The target is YtcD, a putative bacterial HTH-type transcriptional regulator.

Target sequence: MRPSREMEGYPHAEVYECLTDILKCKWTLEILDAISRGICRPGQLGRALPGLTPKVLQERVRKLERYGILQRIAYPTIPPHVEYRFTPRGERLAELLQTIRQFAEQWDKQNADSGTDHL

Starting minibinder: DEDEEEEDEDEDEEGPGPFSRRQRRALRKALRKGRRAARRALRRGEISPAQYDAYLVRQFEIHAFQELAKLQ

This is the structural model for those sequences.
Amino acid sequence: MRPSREMEGYPHAEVYECLTDILKCKWTLEILDAISRGICRPGQLGRALPGLTPKVLQERVRKLERYGILQRIAYPTIPPHVEYRFTPRGERLAELLQTIRQFAEQWDKQNADSGTDHL
Amino acid sequence: DEDEEEEDEDEDEEGPGPFSRRQRRALRKALRKGRRAARRALRRGEISPAQYDAYLVRQFEIHAFQELAKLQ
């Protein structure tokens, strides 16, 4: 009963740290939201998110790649183009965040719309 | 009880993202609660190591709903 190495867990620590970074670091949630809406090129992301610098964008997406949330796809065009897409793990994470967002919106809407004051 | 937390040191802050600053703080709290629940369940043998990540994420989601409902 001392198999505790897996409890301190390489993979488990990364999931917790991944979510911590996503919730803590500026721009990370905004980048994920934009990509979920189809805004997937670095230039498009910079335009959609005023104030996001190319350096910060690169730092955030590289970390998301390391966590296995995003994948970088380079198209062999002239000039070359790069896109970021969700991995299967990234899609599950995006769905989770969307579910949480919808709960918050629906909860607030139901409170405003309760109609308990119809007298 | 839980709200006298310090200001964020990473106050880069309040981008126009999908969650407000208050919501993001609530979600970080929910994440800590979810991790604690997952570690406890693992120690008690209620889940296997192979189930740990999925359990943690589910616990985070449950606590996120609870923490967000408190803000409203």

All structures and outcomes here are computed predictions, with no experimental confirmation.

## Variant 1: D12F and R28N

With D12F and R28N, predicted binding is about the same as for the parent sequence, the best design so far. In the binder's first helix, R28 lies against target L23 and K24, whereas the shorter asparagine only grazes T20 and L23. Binder loop position 12 is marginal with either side chain. Neither change is kept.

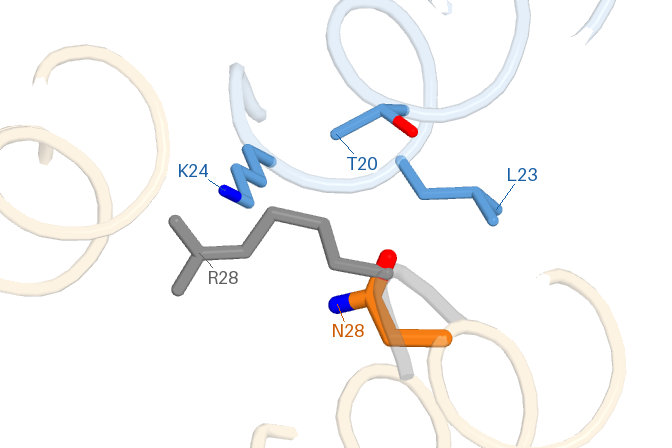
R28N near target T20, L23 and K24, with the old side chain gray, the new one orange and target residues blue. In every panel, a dashed line is a polar contact in that particular model; the description keeps to bonds found in a majority of the models.

## Variant 2: Y52H and L56F

Y52H and L56F, in the second helix, leave predicted binding essentially unchanged. Histidine preserves the tyrosine's contact with target H12. Phenylalanine reaches target V15, Y16 and L19, where leucine only brushes Y16. The extra contact brings no net benefit, and the parent sequence stays.

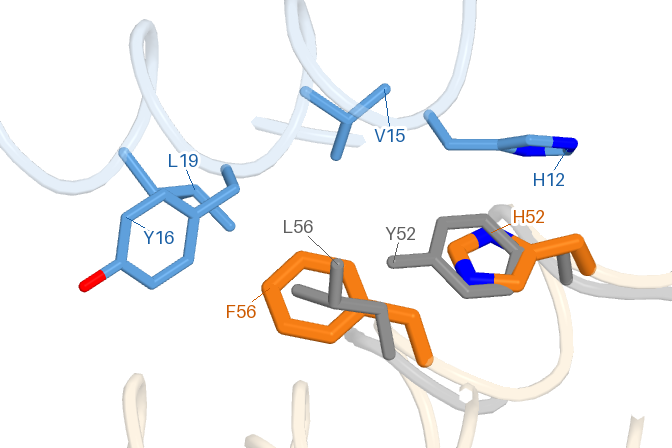
L56F and Y52H with target H12, V15, Y16 and L19.

## Variant 3: A50R and F65R

A50R with F65R gives a better predicted binder. In the second helix, position 50 has no stable target contact before or after. F65 rests on target T99, I100 and F103, while arginine retains only F103. The contacts do not explain the gain, and neither change can be credited alone. Both enter the parent sequence.

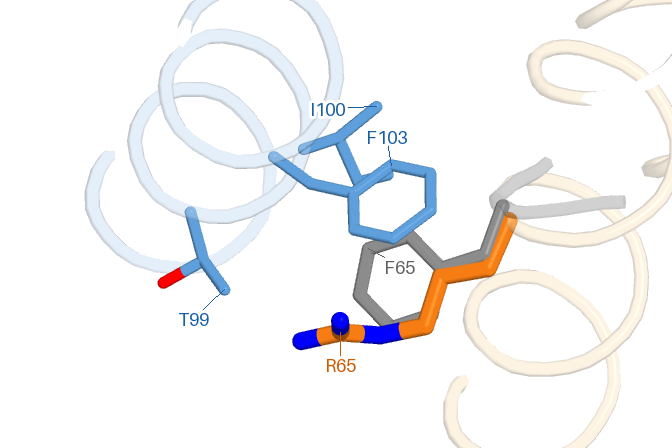
F65R beside target T99, I100 and F103.

## Variant 4: R24A and R35F

The variant carrying R24A and R35F in the first helix is a much poorer predicted binder. Alanine gives up R24's contact with target L29, while phenylalanine extends position 35's reach from target Y16 to V15 and L19. The binder shifts, and its loop residues G17 and P18 lose contacts with target E30, L29 and R101. Added hydrophobic contact may come at the expense of the fit elsewhere.

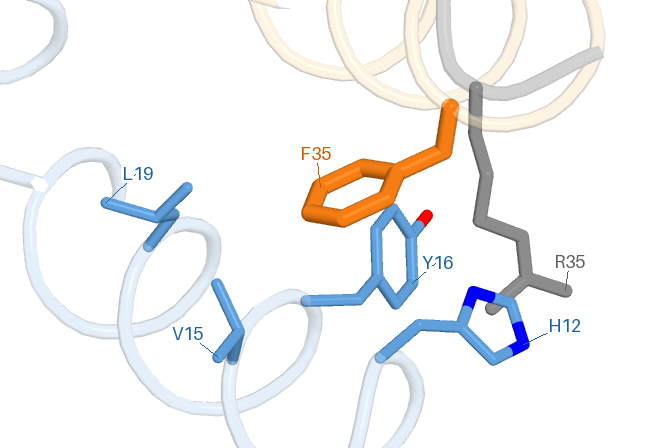
R35F with target H12, V15, Y16 and L19, the old binder overlaid on the new pose.

## Variant 5: E6F and A69S

E6F and A69S make no appreciable difference to predicted binding and are not kept. Binder loop position 6 never settles on the target. Near the end of the second helix, serine sits against target W107 as alanine does, suggesting that either small side chain fits.

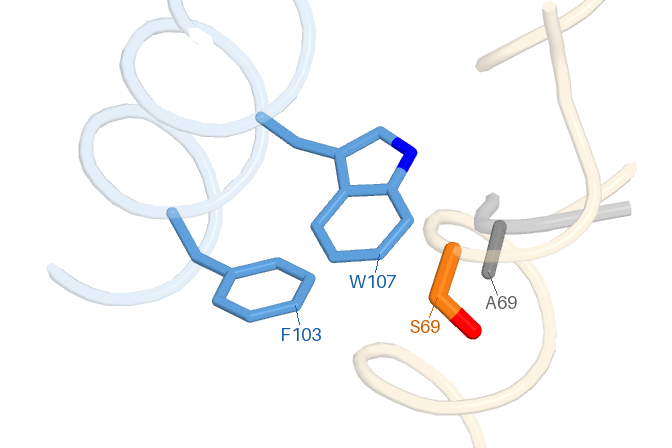
A69S near target F103 and W107.

## Variant 6: L31I

L31I yields a poorer predicted binder. From the first helix, leucine lies against target Y16, L19 and T20. Isoleucine exchanges T20 for L23, and binder L42 loses target Y10. The two side chains are equally large and similarly hydrophobic, so branching nearer the backbone probably spoils the fit.

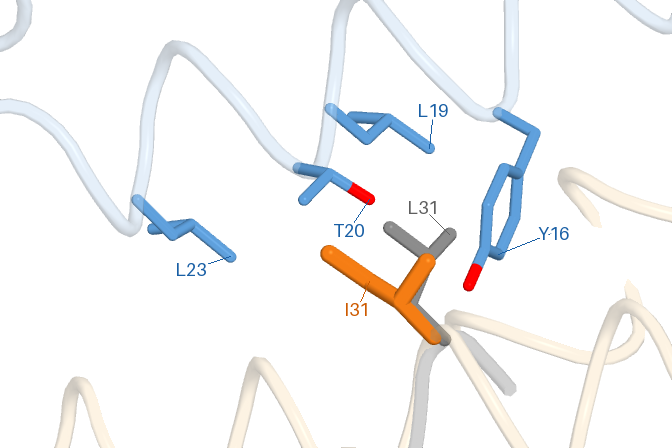
L31I among target Y16, L19, T20 and L23.

## Variant 7: L42A and E61L

Together, L42A and E61L make a far poorer predicted binder. In the first helix, alanine keeps the contact with target Y10 and adds M7. In the second, leucine keeps target L96 and adds I100, which binder A64 loses. These mostly added contacts offer no clear reason for the drop.

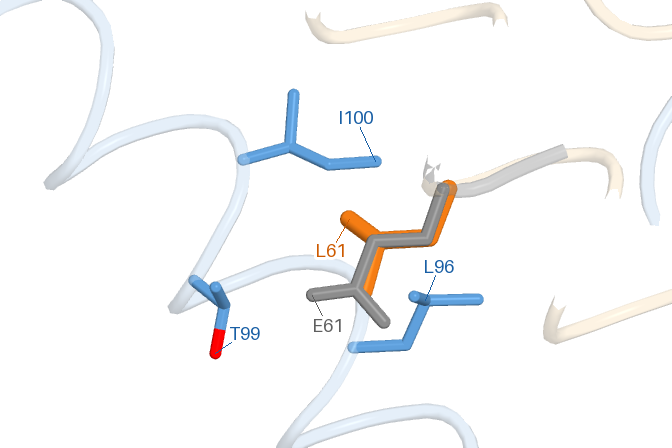
E61L beside target L96, T99 and I100.

## Variant 8: L31M

The L31M variant is a poorer predicted binder. Methionine retains target Y16 and L19 but loses T20. The binder shifts, gaining a salt bridge from its R35 to target E14 while its F60 leaves target I100. A flexible, unbranched chain may seat the helix less well than leucine.

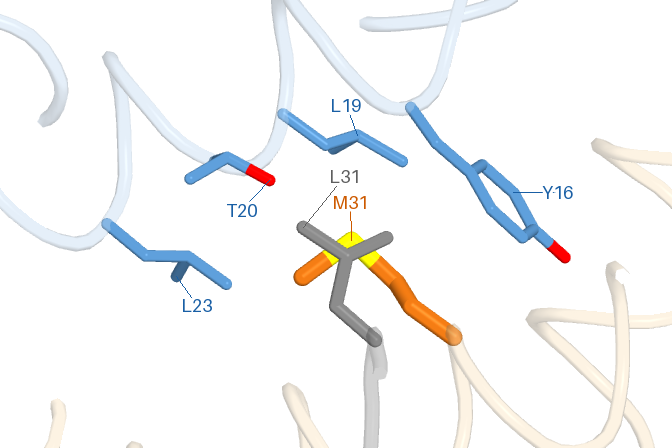
L31M with target Y16, L19, T20 and L23.

## Variant 9: L31M and Y52D

Combining L31M with Y52D produces a much poorer predicted binder. Methionine again misses target T20, this time touching L23. Binder Y52 rests on target Y10 in the parent sequence, but aspartate finds no lasting partner. Since L31M alone costs less, replacing the ring with a short, charged group probably adds to the damage.

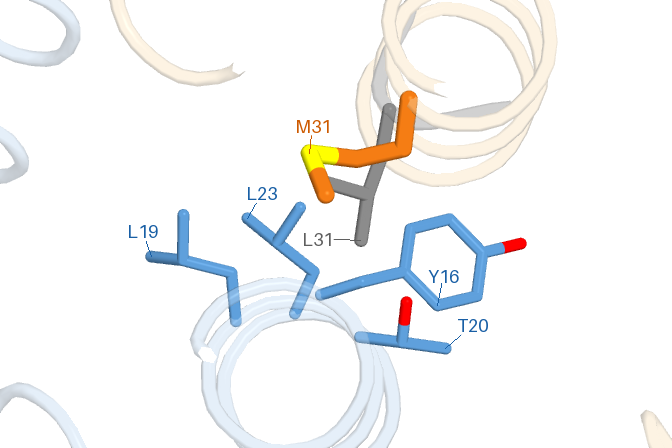
L31M, from the double variant, among target Y16, L19, T20 and L23.

## Variant 10: E7S and F60K

With E7S and F60K, the design is a far poorer predicted binder. Binder loop residue E7 has no stable contact to lose, but F60, in the second helix, nestles among target L19, L23, L96 and I100. The variant cannot be placed reliably on the target. Burying a charge among those hydrophobic residues is the likely problem, though F60K is not tried alone.

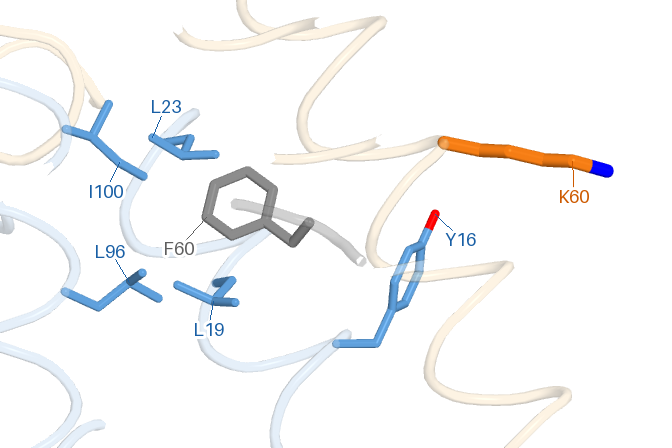
F60K overlaid on the earlier pose, with target Y16, L19, L23, L96 and I100.

## Variant 11: R65I

R65I results in a poorer predicted binder. Both side chains touch target F103, but binder F19, L42 and L68 lose target L29, Y10 and F103, respectively. Position 65 may be partly exposed, suiting a long chain with a charged tip better than a nonpolar one.

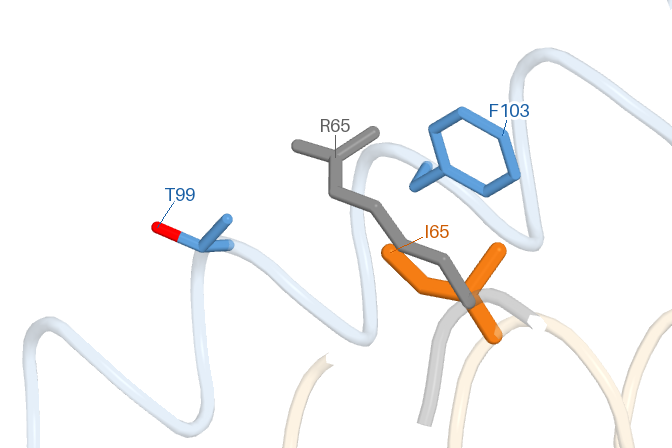
R65I beside target T99 and F103.

## Variant 12: L27R and Y52Q

L27R paired with Y52Q is a much poorer predicted binder. In the parent sequence, L27 of the first helix meets target L23, and Y52 meets target Y10. The variant has no dependable binding position. Polar replacements plausibly disrupt both contacts, but their effects cannot be separated.

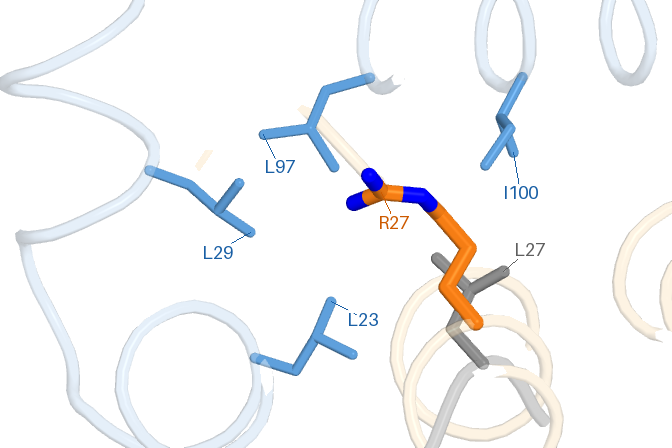
L27R overlaid on the earlier pose, with target L23, L29, L97 and I100.

## Variant 13: E7D

Predicted binding is much the same with E7D, which is not kept. Aspartate skims target K24, where glutamate has no regular contact. Target E30 trades a hydrogen bond with binder G17's backbone for a salt bridge with binder R24. This acidic loop position seems to contribute little.

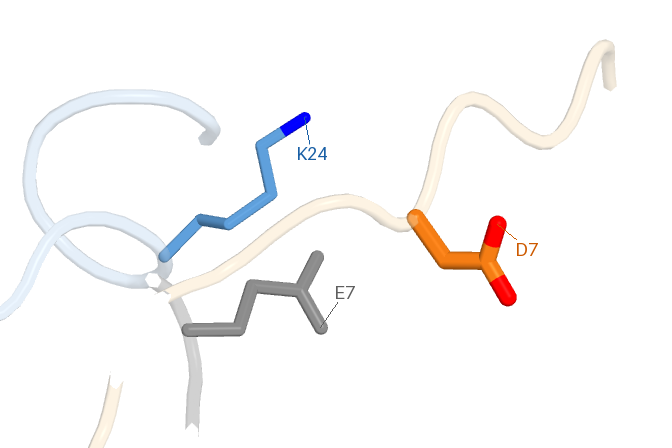
E7D near target K24, the old binder overlaid on the new pose.

## Variant 14: Q23Y

Q23Y makes a better predicted binder and joins the parent sequence. In the first helix, glutamine hardly reaches target A104, whereas tyrosine lies against target L29, probably offering that leucine a broad nonpolar face. The neighboring binder loop rearranges: F19 gains target E30 and D33 and leaves I100, while P18 leaves L29.

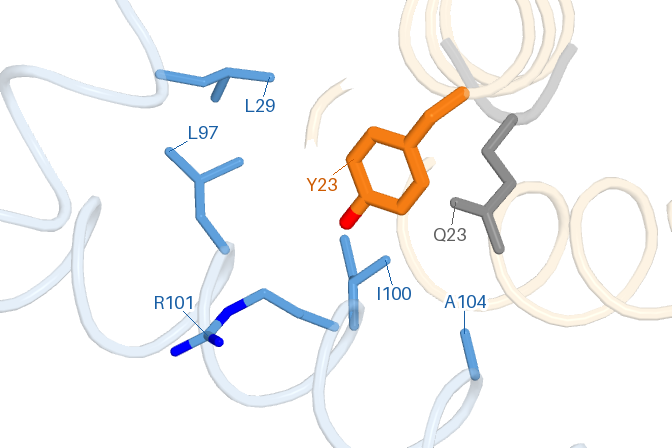
Q23Y with target L29, L97, I100, R101 and A104.

## Variant 15: Y52F and D53E

The variant with Y52F and D53E is a better predicted binder. Phenylalanine keeps the tyrosine's contact with target P11 and adds A13. Glutamate keeps target V15, adds A13 and hydrogen-bonds to the backbone of E14 and V15. Its extra methylene plausibly lets it reach free amide groups at the start of that target helix. The changes share the credit, and both are carried forward.

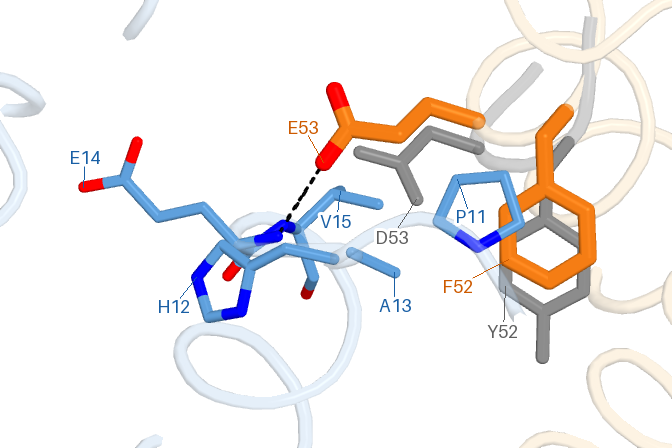
D53E and Y52F with target P11, H12, A13, E14 and V15.

## Variant 16: Y23V

A poorer predicted binder results from Y23V. Valine loses target L29 and only brushes A104. The binder shifts, and its R24 leaves target L23 and L29. Glutamine also misses L29, so the ring's size and reach probably matter more than hydrophobicity alone.

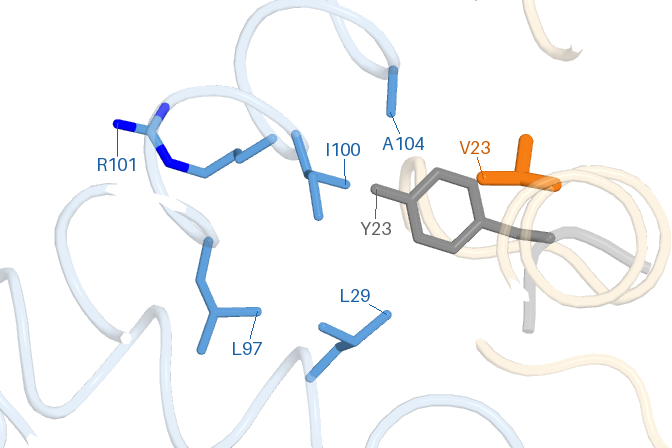
Y23V with target L29, L97, I100, R101 and A104.

## Variant 17: L31W

L31W gives a far poorer predicted binder. Tryptophan keeps all of leucine's partners, adds target L23 and hydrogen-bonds to T20. However, binder F52 and E53 both lose target A13. The bulky ring may wedge the binder out of its fit. Like isoleucine and methionine, it points to a site that suits leucine's shape.

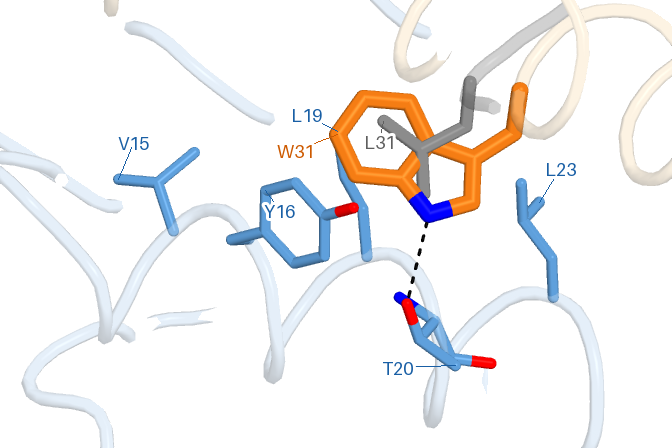
L31W among target V15, Y16, L19, T20 and L23.

## Variant 18: P16A and L56Q

With P16A and L56Q, the variant is a much poorer predicted binder. In the binder's loop, alanine loses proline's contact with target W27. Glutamine still touches target Y16, but binder F52 loses target P11 and A13. A looser loop, a polar group in a nonpolar setting, or both could be responsible.

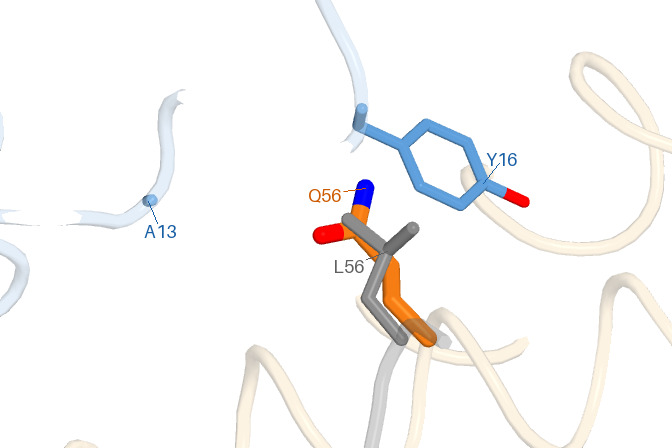
L56Q near target A13 and Y16.

## What the target wants

The best design carries Q23Y, A50R, Y52F, D53E and F65R. It is a far better predicted binder than the starting design, with a confidently modelled interface.

Final sequence: DEDEEEEDEDEDEEGPGPFSRRYRRALRKALRKGRRAARRALRRGEISPRQFEAYLVRQFEIHARQELAKLQ

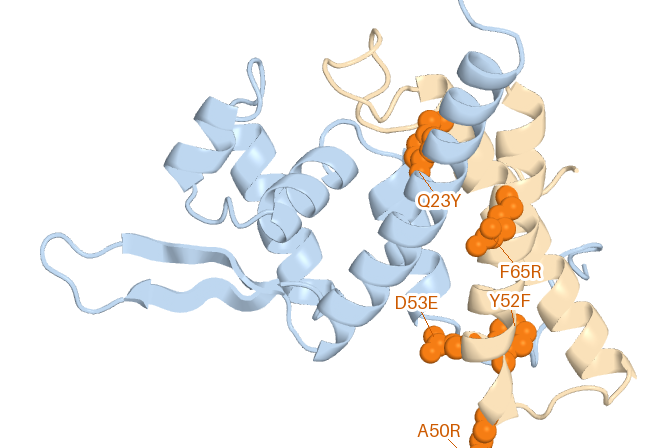
The final complex, with the target pale blue, the binder pale orange and side chains that differ from the start as orange spheres.

The predictions favor a hydrophobic center, with binder L27, L31, L56 and F60 covering target Y16, L19, L23, L96 and I100. Position 31 prefers leucine to all three alternatives tried.

On one flank, they favor tyrosine at binder position 23 against target L29, and, less certainly, proline at 16 against W27. On the other, they favor the binder pair F52 and E53, with the ring on target P11 and A13 and the carboxylate on the backbone of E14 and V15. Binder position 65 prefers arginine to isoleucine beside target F103, and alanine or serine appears to serve at 69 against W107.

The predictions argue against charged or polar replacements at binder positions 27, 56 and 60, and against losing the ring at 52, although this evidence comes from paired changes. They also discourage adding bulk simply to touch more of the target, since new contacts can displace existing ones.